Engineer: Our target is an HNH nuclease, possibly just one domain of it. Where does the 89-residue minibinder sit?

Target: MRLLLRPEIARQMGIVLLKPGNDLMGVFAQGRVLVEEAPANMAHLPSGRIPDARQPLAEDHLLRPFFTDERVIRAAGGLAALEHWLLLRTDICQYPHASYHHHELVTMRHPPGALAVCWHCDNELRQQTTEQLAELARENVIAWVIDTVLASLGYNRERELSVAELCWWAVSAGIAGAITEEMAQRALRLPSEPEPTVYRESDIVPALPATSILENRLDGYSAEPDWQEQPLGQPLVDVAVEPEAPATFFARPKRIRWTNPAFIKWVKIQPCVCCGKPSDDPHHLIGWGQGGTATKAHDIFTLPLCRRHHDQLHHDRIKFEQEFGLQPVLIIQLLDRAFALGVLA

Starting binder: MSKIEKMLKEIYEETMKVVRKGGKTAEQLKDVVLGLMVLKGMKYGMNQKTLDLIVELLDEMKEEAKSEGYPNAEEFEKAIAMLKRIFYD

Folding the sequences together gives this model.
Amino acid sequence: MRLLLRPEIARQMGIVLLKPGNDLMGVFAQGRVLVEEAPANMAHLPSGRIPDARQPLAEDHLLRPFFTDERVIRAAGGLAALEHWLLLRTDICQYPHASYHHHELVTMRHPPGALAVCWHCDNELRQQTTEQLAELARENVIAWVIDTVLASLGYNRERELSVAELCWWAVSAGIAGAITEEMAQRALRLPSEPEPTVYRESDIVPALPATSILENRLDGYSAEPDWQEQPLGQPLVDVAVEPEAPATFFARPKRIRWTNPAFIKWVKIQPCVCCGKPSDDPHHLIGWGQGGTATKAHDIFTLPLCRRHHDQLHHDRIKFEQEFGLQPVLIIQLLDRAFALGVLA
Amino acid sequence: MSKIEKMLKEIYEETMKVVRKGGKTAEQLKDVVLGLMVLKGMKYGMNQKTLDLIVELLDEMKEEAKSEGYPNAEEFEKAIAMLKRIFYD
Repeated sequence: MRLLLRPEIARQMGIVLLKPGNDLMGVFAQGRVLVEEAPANMAHLPSGRIPDARQPLAEDHLLRPFFTDERVIRAAGGLAALEHWLLLRTDICQYPHASYHHHELVTMRHPPGALAVCWHCDNELRQQTTEQLAELARENVIAWVIDTVLASLGYNRERELSVAELCWWAVSAGIAGAITEEMAQRALRLPSEPEPTVYRESDIVPALPATSILENRLDGYSAEPDWQEQPLGQPLVDVAVEPEAPATFFARPKRIRWTNPAFIKWVKIQPCVCCGKPSDDPHHLIGWGQGGTATKAHDIFTLPLCRRHHDQLHHDRIKFEQEFGLQPVLIIQLLDRAFALGVLA
Repeated sequence: MSKIEKMLKEIYEETMKVVRKGGKTAEQLKDVVLGLMVLKGMKYGMNQKTLDLIVELLDEMKEEAKSEGYPNAEEFEKAIAMLKRIFYD
């Protein structure tokens, strides 16, 4: 959330006063804030919350196959990233009913995406397949992908995403194959362009001065292979993944964890990241949303810890992370080394 | 003509048609250029080297549009600045 405020400066006191009003005062009570200089084009606007832009692409039924395409979901960070995004964004149970809602939220995967629901609703609904659950999950995927694309382009939610920008994100992410011809033509705001057998004269541009400029600029350039679209269904890493049950057999598949016994064996022989002593059983990430009460995080999110530090982390995660560093940071460092050594290539 | 040369020529020709015609905002011109890059990238391929060449071409087109006094020259300059932010920030 971004606020536009006019500061009042008390220079002799070294204090800056901001007047957010009663409705927005709570923003400053929740922790630290980042202060940025306002763009010049906002100088005339009234103080207050900068509203999110409407996103017409979220309501466009022709784009639904794109947003729910597995390539698009993977490029946006995968369903685990969607689940994390839901927990940060959602503060109430997404399933509408009049009965009890537990205060704690969990994520529940439901094709094509996921929902944020209370644990009560998760227990009631996790075995069901309904169009209502599917539509809620789809709405979440669409909103999440749009937010992810805006962020990757350096925008915030106050800017409307164009179809051209969405398509460019797909190209730059190596998933141009997910773009339909109709989407691409909408990016130009032109009619469908069949393979033409006849051109109109208005489609032919005289090339004389422009061609000379281009020829001079292209002198010395060599033809290079184009961007390779990533092959559909090929993994970037050669690892074993437990197969999901067929969708026709289950109304909602159980949460599938990436497993890799070879990687776990490699982690098990690494020294403890805290002290350098021989590690014990690899520690799976806890307390960061990648694992639930009954499930472990993916095998890739593991750390080599000796018995003592493994037990210390499970006993008091916050104290452990204060002393030795955040689990995600330690995991990134381990993975960086694993890739450098070719363990995960 | 190489794939890169065909792509650059087509982007130049189609973009300059729009710039010469006038009547578009910087945002609309940004989307026209992005849409062209998407379609031509799907047809001919796209990589970082090709992107950098397109940006160099856009800078030259900006100077040509300004020198020739094309109706959309000012908005095109703004559009190119938006594109550079998208590509490099």

Analyst: On a largely helical site. Binder helix 2 covers a hydrophobic patch around target W168, V171 and L188, with salt bridges to target R159, E165 and R189. Every structure and binding verdict here comes from prediction, not measurement.

Engineer: Call the best design at each point the parent sequence. One variant pairs Y44R with M46W. Binder Y44 has no steady contact, while loop residue M46 rests on target W168 and V171. Is this a downgrade?

Analyst: Yes, a predicted downgrade, with no reliable pose. Tryptophan may crowd the patch, but either swap could be responsible.

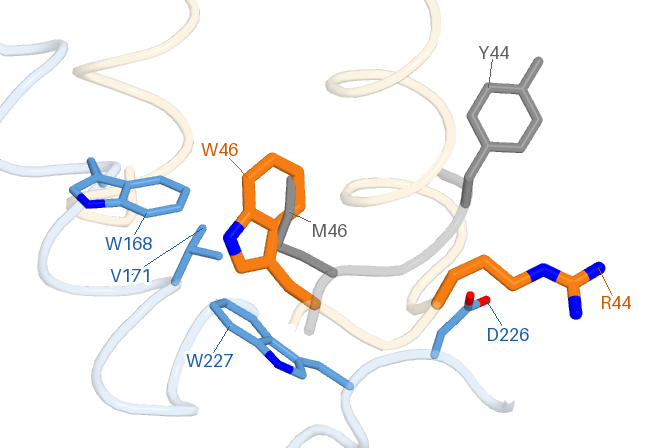
Y44R and M46W are overlaid near target W168 and V171, with old side chains gray, new ones orange and target residues blue. The close-ups each come from a single predicted structure, whose polar contacts are dashed; the discussion ignores those that don't recur across predictions.

Engineer: Neither loop G45 nor helix 3 E56 steadily touches the target. Does G45D with E56D raise, lower or preserve binding?

Analyst: It lowers predicted binding sharply and leaves the placement uncertain. The loop may need glycine's flexibility, though the two effects cannot be separated.

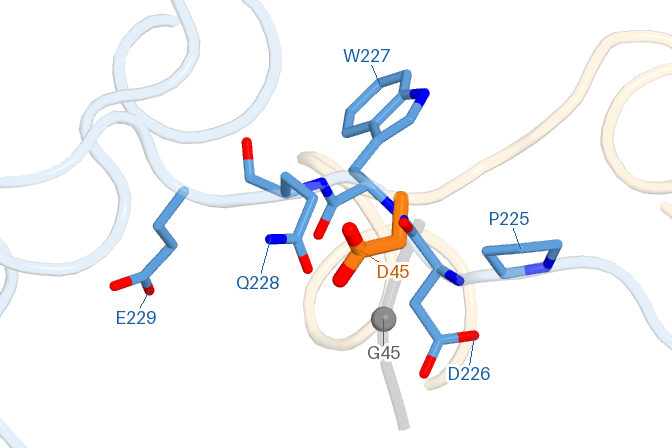
G45D is overlaid near target P225, D226 and W227.

Engineer: Binder L53, in helix 3, also lacks a steady contact. Is complex formation favored or disfavored by L53F?

Analyst: Strongly disfavored in the prediction, with no dependable pose. The contacts do not explain why.

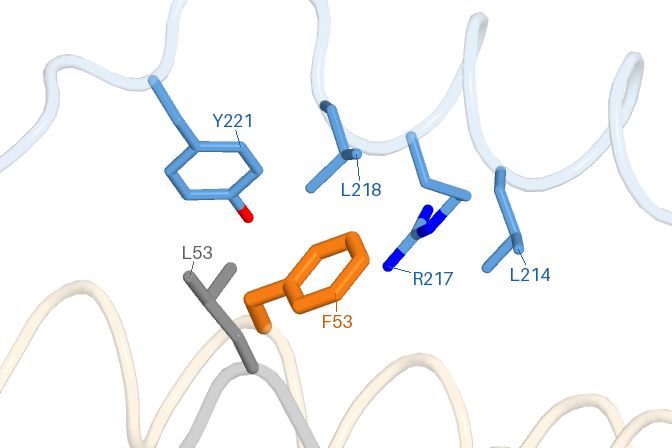
L53F is overlaid near target R217, L218 and Y221.

Engineer: Binder L36, in helix 2, leans on target L188. Might L36F bind more poorly?

Analyst: No, it is expected to bind better, and it joins the parent sequence. The pose shifts and phenylalanine still meets target L188, perhaps covering that nonpolar surface more fully.

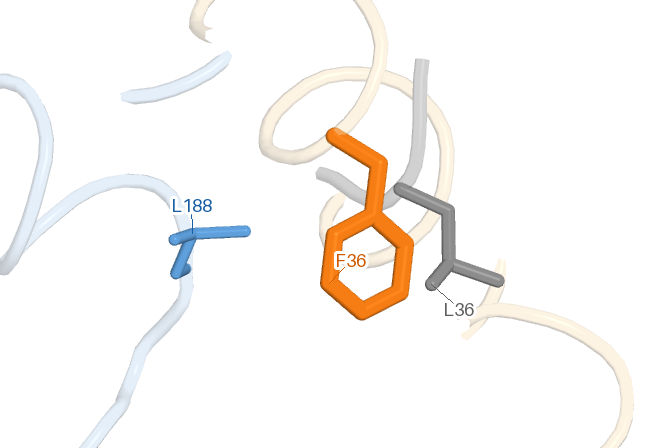
L36F is shown beside target L188.

Engineer: Binder loop residue K24 has no consistent partner. Would one anticipate K24Y binding less well?

Analyst: No, better binding is predicted, so this swap is kept too. In a shifted pose, tyrosine lies against target P191 and P194, and binder Q28 also reaches P191. Aromatic rings stack well on proline, which probably helps.

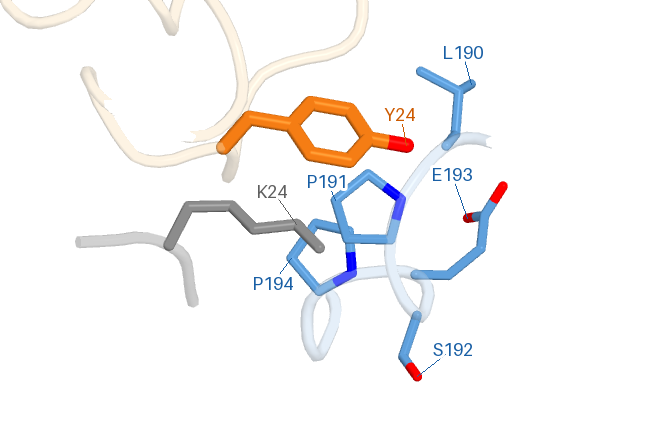
K24Y is shown with target P191, E193 and P194.

Engineer: Binder E64, in helix 3, grazes target I213. Is binding stronger or weaker with E64F?

Analyst: Much weaker, as modelled, with no trustworthy placement. So slight an original contact offers little explanation.

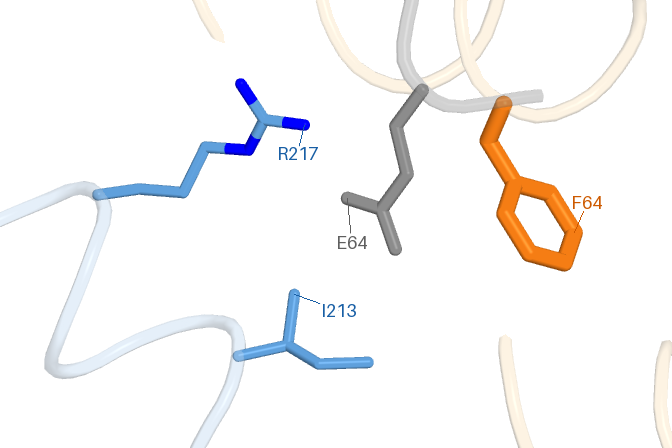
E64F is overlaid near target I213 and R217.

Engineer: In binder helix 2, E27 forms a salt bridge with target R159, and L34 nestles against target A164, E165 and W168. Should E27W with L34M count as a downgrade?

Analyst: Yes, a large predicted one, without a clear pose. Tryptophan cannot keep the salt bridge, and methionine may fit less snugly, but neither swap is isolated.

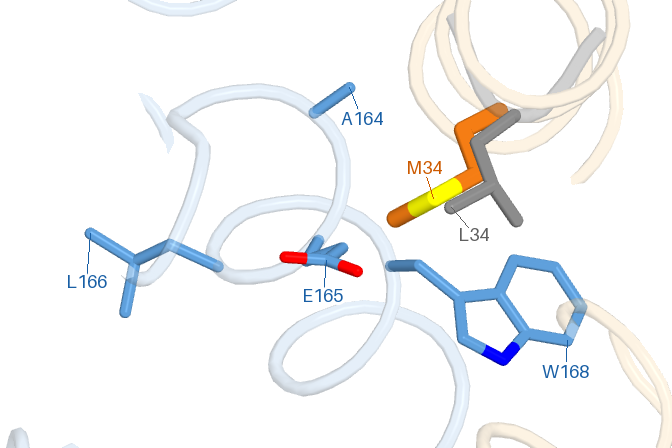
L34M is overlaid near target A164, E165 and W168.

Engineer: On that helix, D31 hydrogen-bonds to target S162, touches A164 and lies near the like-charged E165. Binder G35 just brushes target A164, A187 and L188. What does D31W with G35W do to binding?

Analyst: Predicted binding drops steeply, and no convincing pose emerges. Two bulky rings may hold the helix off the target, and losing aspartate's hydrogen bond could add to the cost.

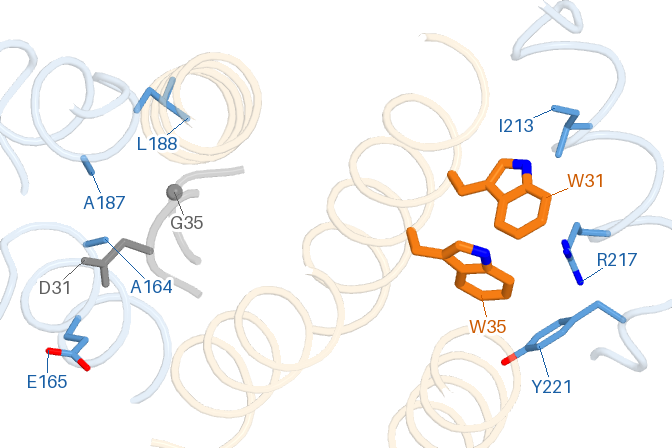
D31W and G35W are overlaid near target A164, E165, A187 and L188.

Engineer: Binder F36 now touches target L188 only lightly. Does F36D favor or disfavor the complex?

Analyst: It heavily disfavors the modelled complex, leaving its arrangement unresolved. Phenylalanine ranks above leucine and aspartate does badly, suggesting this position needs hydrophobic bulk, possibly for the binder's own fold as well.

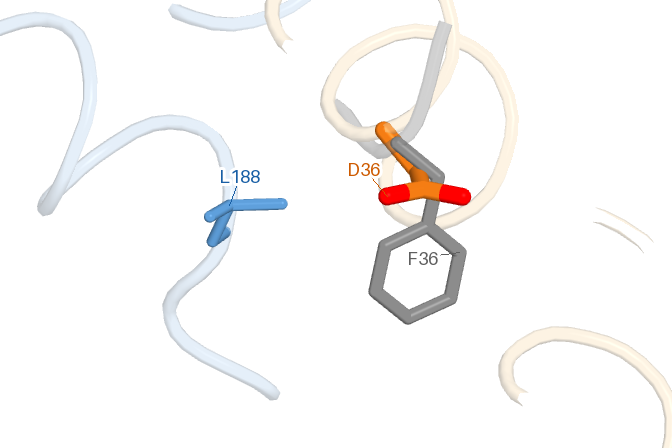
F36D is overlaid beside target L188.

Engineer: Binder L8, in helix 1, skims target L214 and L218. Might L8E bind more poorly?

Analyst: Yes, far poorer binding is expected. Glutamate finds no steady partner, the pose moves, and binder K21 loses its salt bridge to target E193. A charge probably sits badly in these nonpolar surroundings.

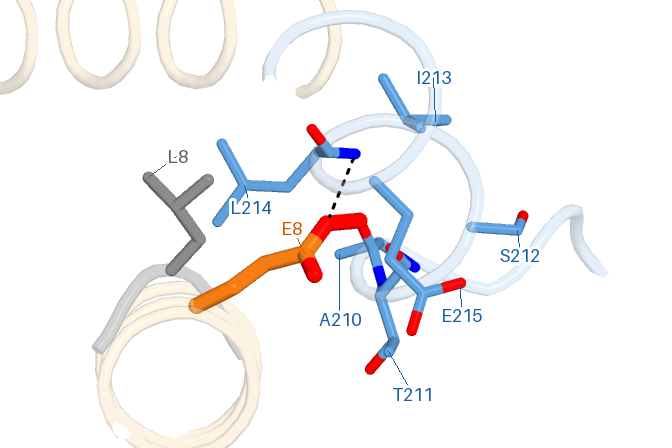
L8E is shown near target A210, I213 and L214, with the old binder overlaid on the new pose.

Engineer: Binder I4, in helix 1, has no steady contact, while M42, in helix 2, rests against target I179. Would you anticipate weaker binding from I4E with M42K?

Analyst: No, the prediction improves, and both swaps enter the parent sequence. In a shifted pose, E4 lies against target Y221, while K42 keeps the I179 contact and hydrogen-bonds to the backbone of target A176 and I179. Binder E5 now meets target L218, and binder M46 and N47 hydrogen-bond to the backbone of target W227 and E224, respectively. Lysine plausibly suits its spot because its carbon chain packs while its amine reaches backbone carbonyls, but the credit belongs to the pair.

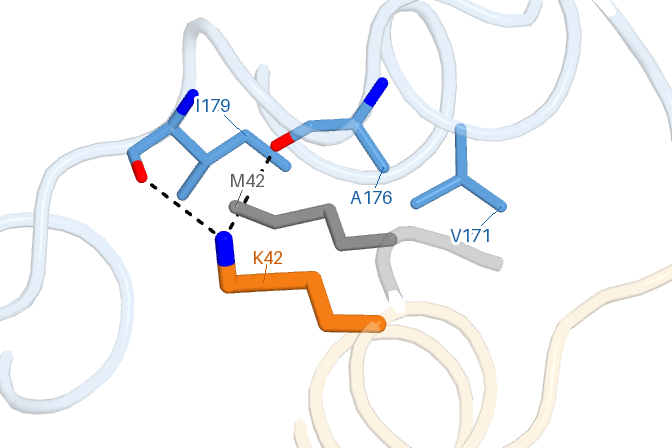
M42K is shown with target V171, A176 and I179.

Engineer: Binder loop residue G45 now grazes target D226. Is G45H stronger or weaker?

Analyst: Far weaker by prediction, with no settled pose. Both variants that replace this glycine fare badly, so the loop may lack room for a side chain or need backbone angles that glycine adopts most easily.

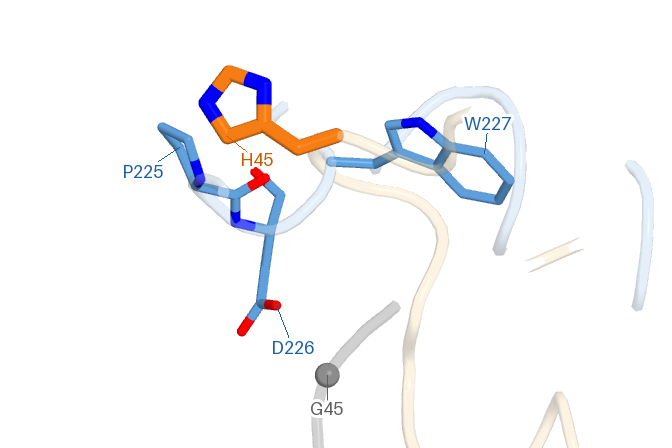
G45H is overlaid near target P225, D226 and W227.

Engineer: Binder L39, in helix 2, sits against target L188. Is L39K a step down from the parent sequence?

Analyst: Yes, a predicted step down. Lysine still touches L188, but the binder shifts, its N47 losing target E224 and its K49 losing target Y221. The charged tip likely suits this nonpolar spot less well than leucine does.

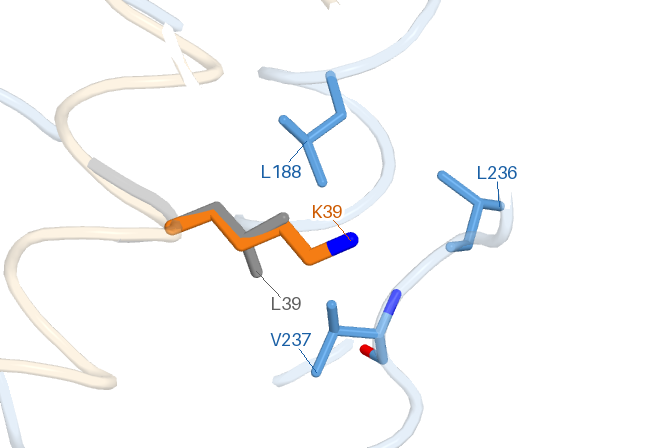
L39K is shown near target L188, L236 and V237, with the old binder overlaid on the new pose.

Engineer: Binder E4 lies against target Y221. Does E4M raise, lower or preserve binding?

Analyst: It lowers computed binding. Methionine makes no steady contact, and as the pose changes, binder K3 loses its salt bridge to target D226, while M46 loses its packing and backbone hydrogen bond with target W227. Neither isoleucine nor methionine holds Y221, so glutamate may help position this end of the binder.

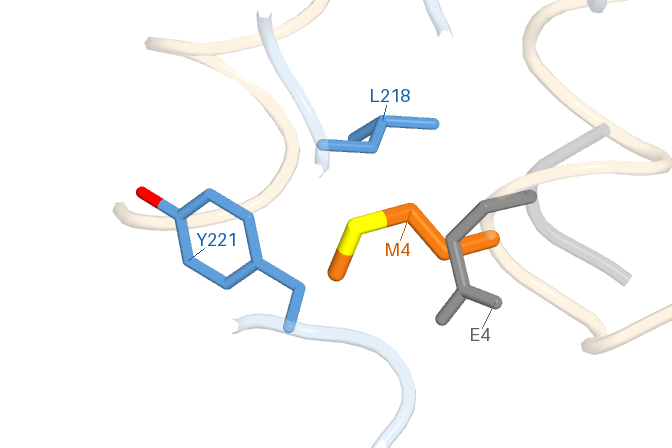
E4M is shown with target L218 and Y221.

Engineer: Binder Y24 covers target P191, E193 and P194, and binder G35 lightly touches target A164, A187 and L188. Is complex formation favored by Y24W with G35Y?

Analyst: It is predicted to be strongly disfavored, with no reliable placement. Both variants with a ring at position 35 do badly, which suggests crowding, though each carries another swap that could be responsible.

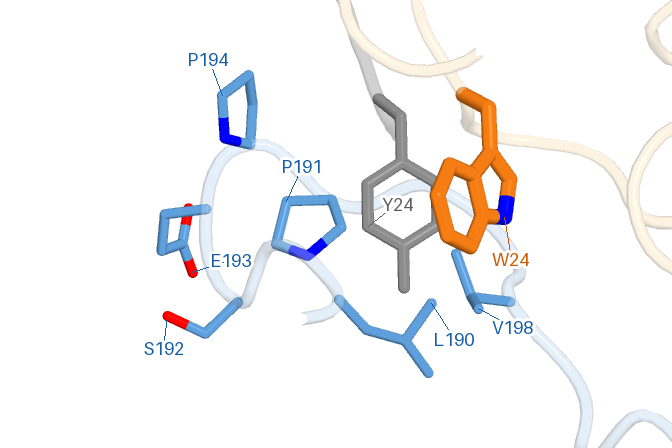
Y24W is shown with target P191, E193 and P194.

Engineer: Binder loop residue G69 has no steady contact, while F87, in helix 4, presses on target W168. Might G69D with F87K bind more poorly?

Analyst: Yes, much poorer binding is expected, and the pose is uncertain. Losing aromatic packing on W168 is a plausible cause, but replacing the glycine could also strain the binder.

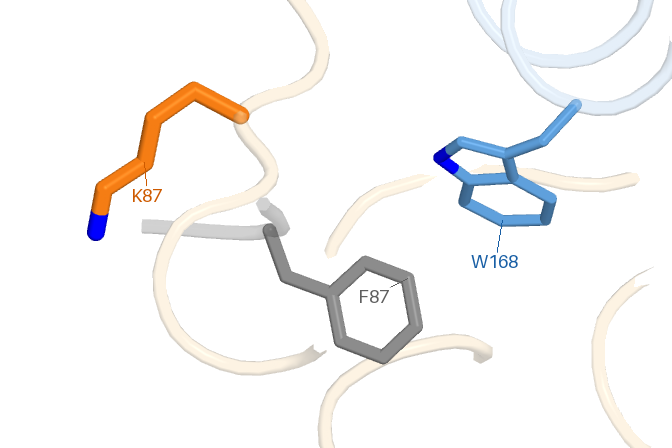
F87K is overlaid beside target W168.

Engineer: Which design comes out best overall?

Analyst: The one carrying I4E, K24Y, L36F and M42K. It is predicted to bind far better than the start, with a confidently modelled interface.

Final binder: MSKEEKMLKEIYEETMKVVRKGGYTAEQLKDVVLGFMVLKGKKYGMNQKTLDLIVELLDEMKEEAKSEGYPNAEEFEKAIAMLKRIFYD

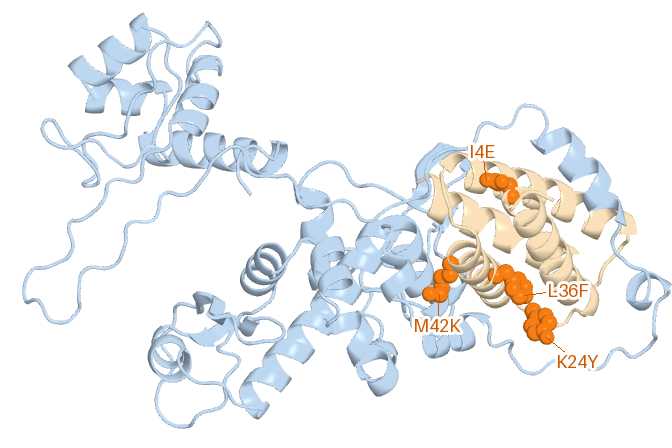
The final complex shows the target in pale blue and the binder in pale orange, with side chains that differ from the start as orange spheres.

Engineer: So what does this target want from a binder?

Analyst: The predictions favor a hydrophobic center, with binder L34, M37, V38, M46, L51 and F87 around target W168, and binder F36 and L39 on target L188. Farther out, they favor a nonpolar residue at position 8, against target L214, and tyrosine at 24, against the target's prolines.

Polar contacts surround that center in the best model. Binder E27 pairs with target R159, binder D31 hydrogen-bonds to target S162, and binder E56 and E60 pair with target R217. Glutamate at 4 and lysine at 42 are favored together, meeting target Y221 and the backbone of target A176 and I179, respectively.

The predictions argue against the charges tried at binder positions 8, 36 and 39, phenylalanine at 53 or 64, and replacing G45. Bulk at 35 and lysine at 87 also look risky, though that evidence comes only from paired swaps.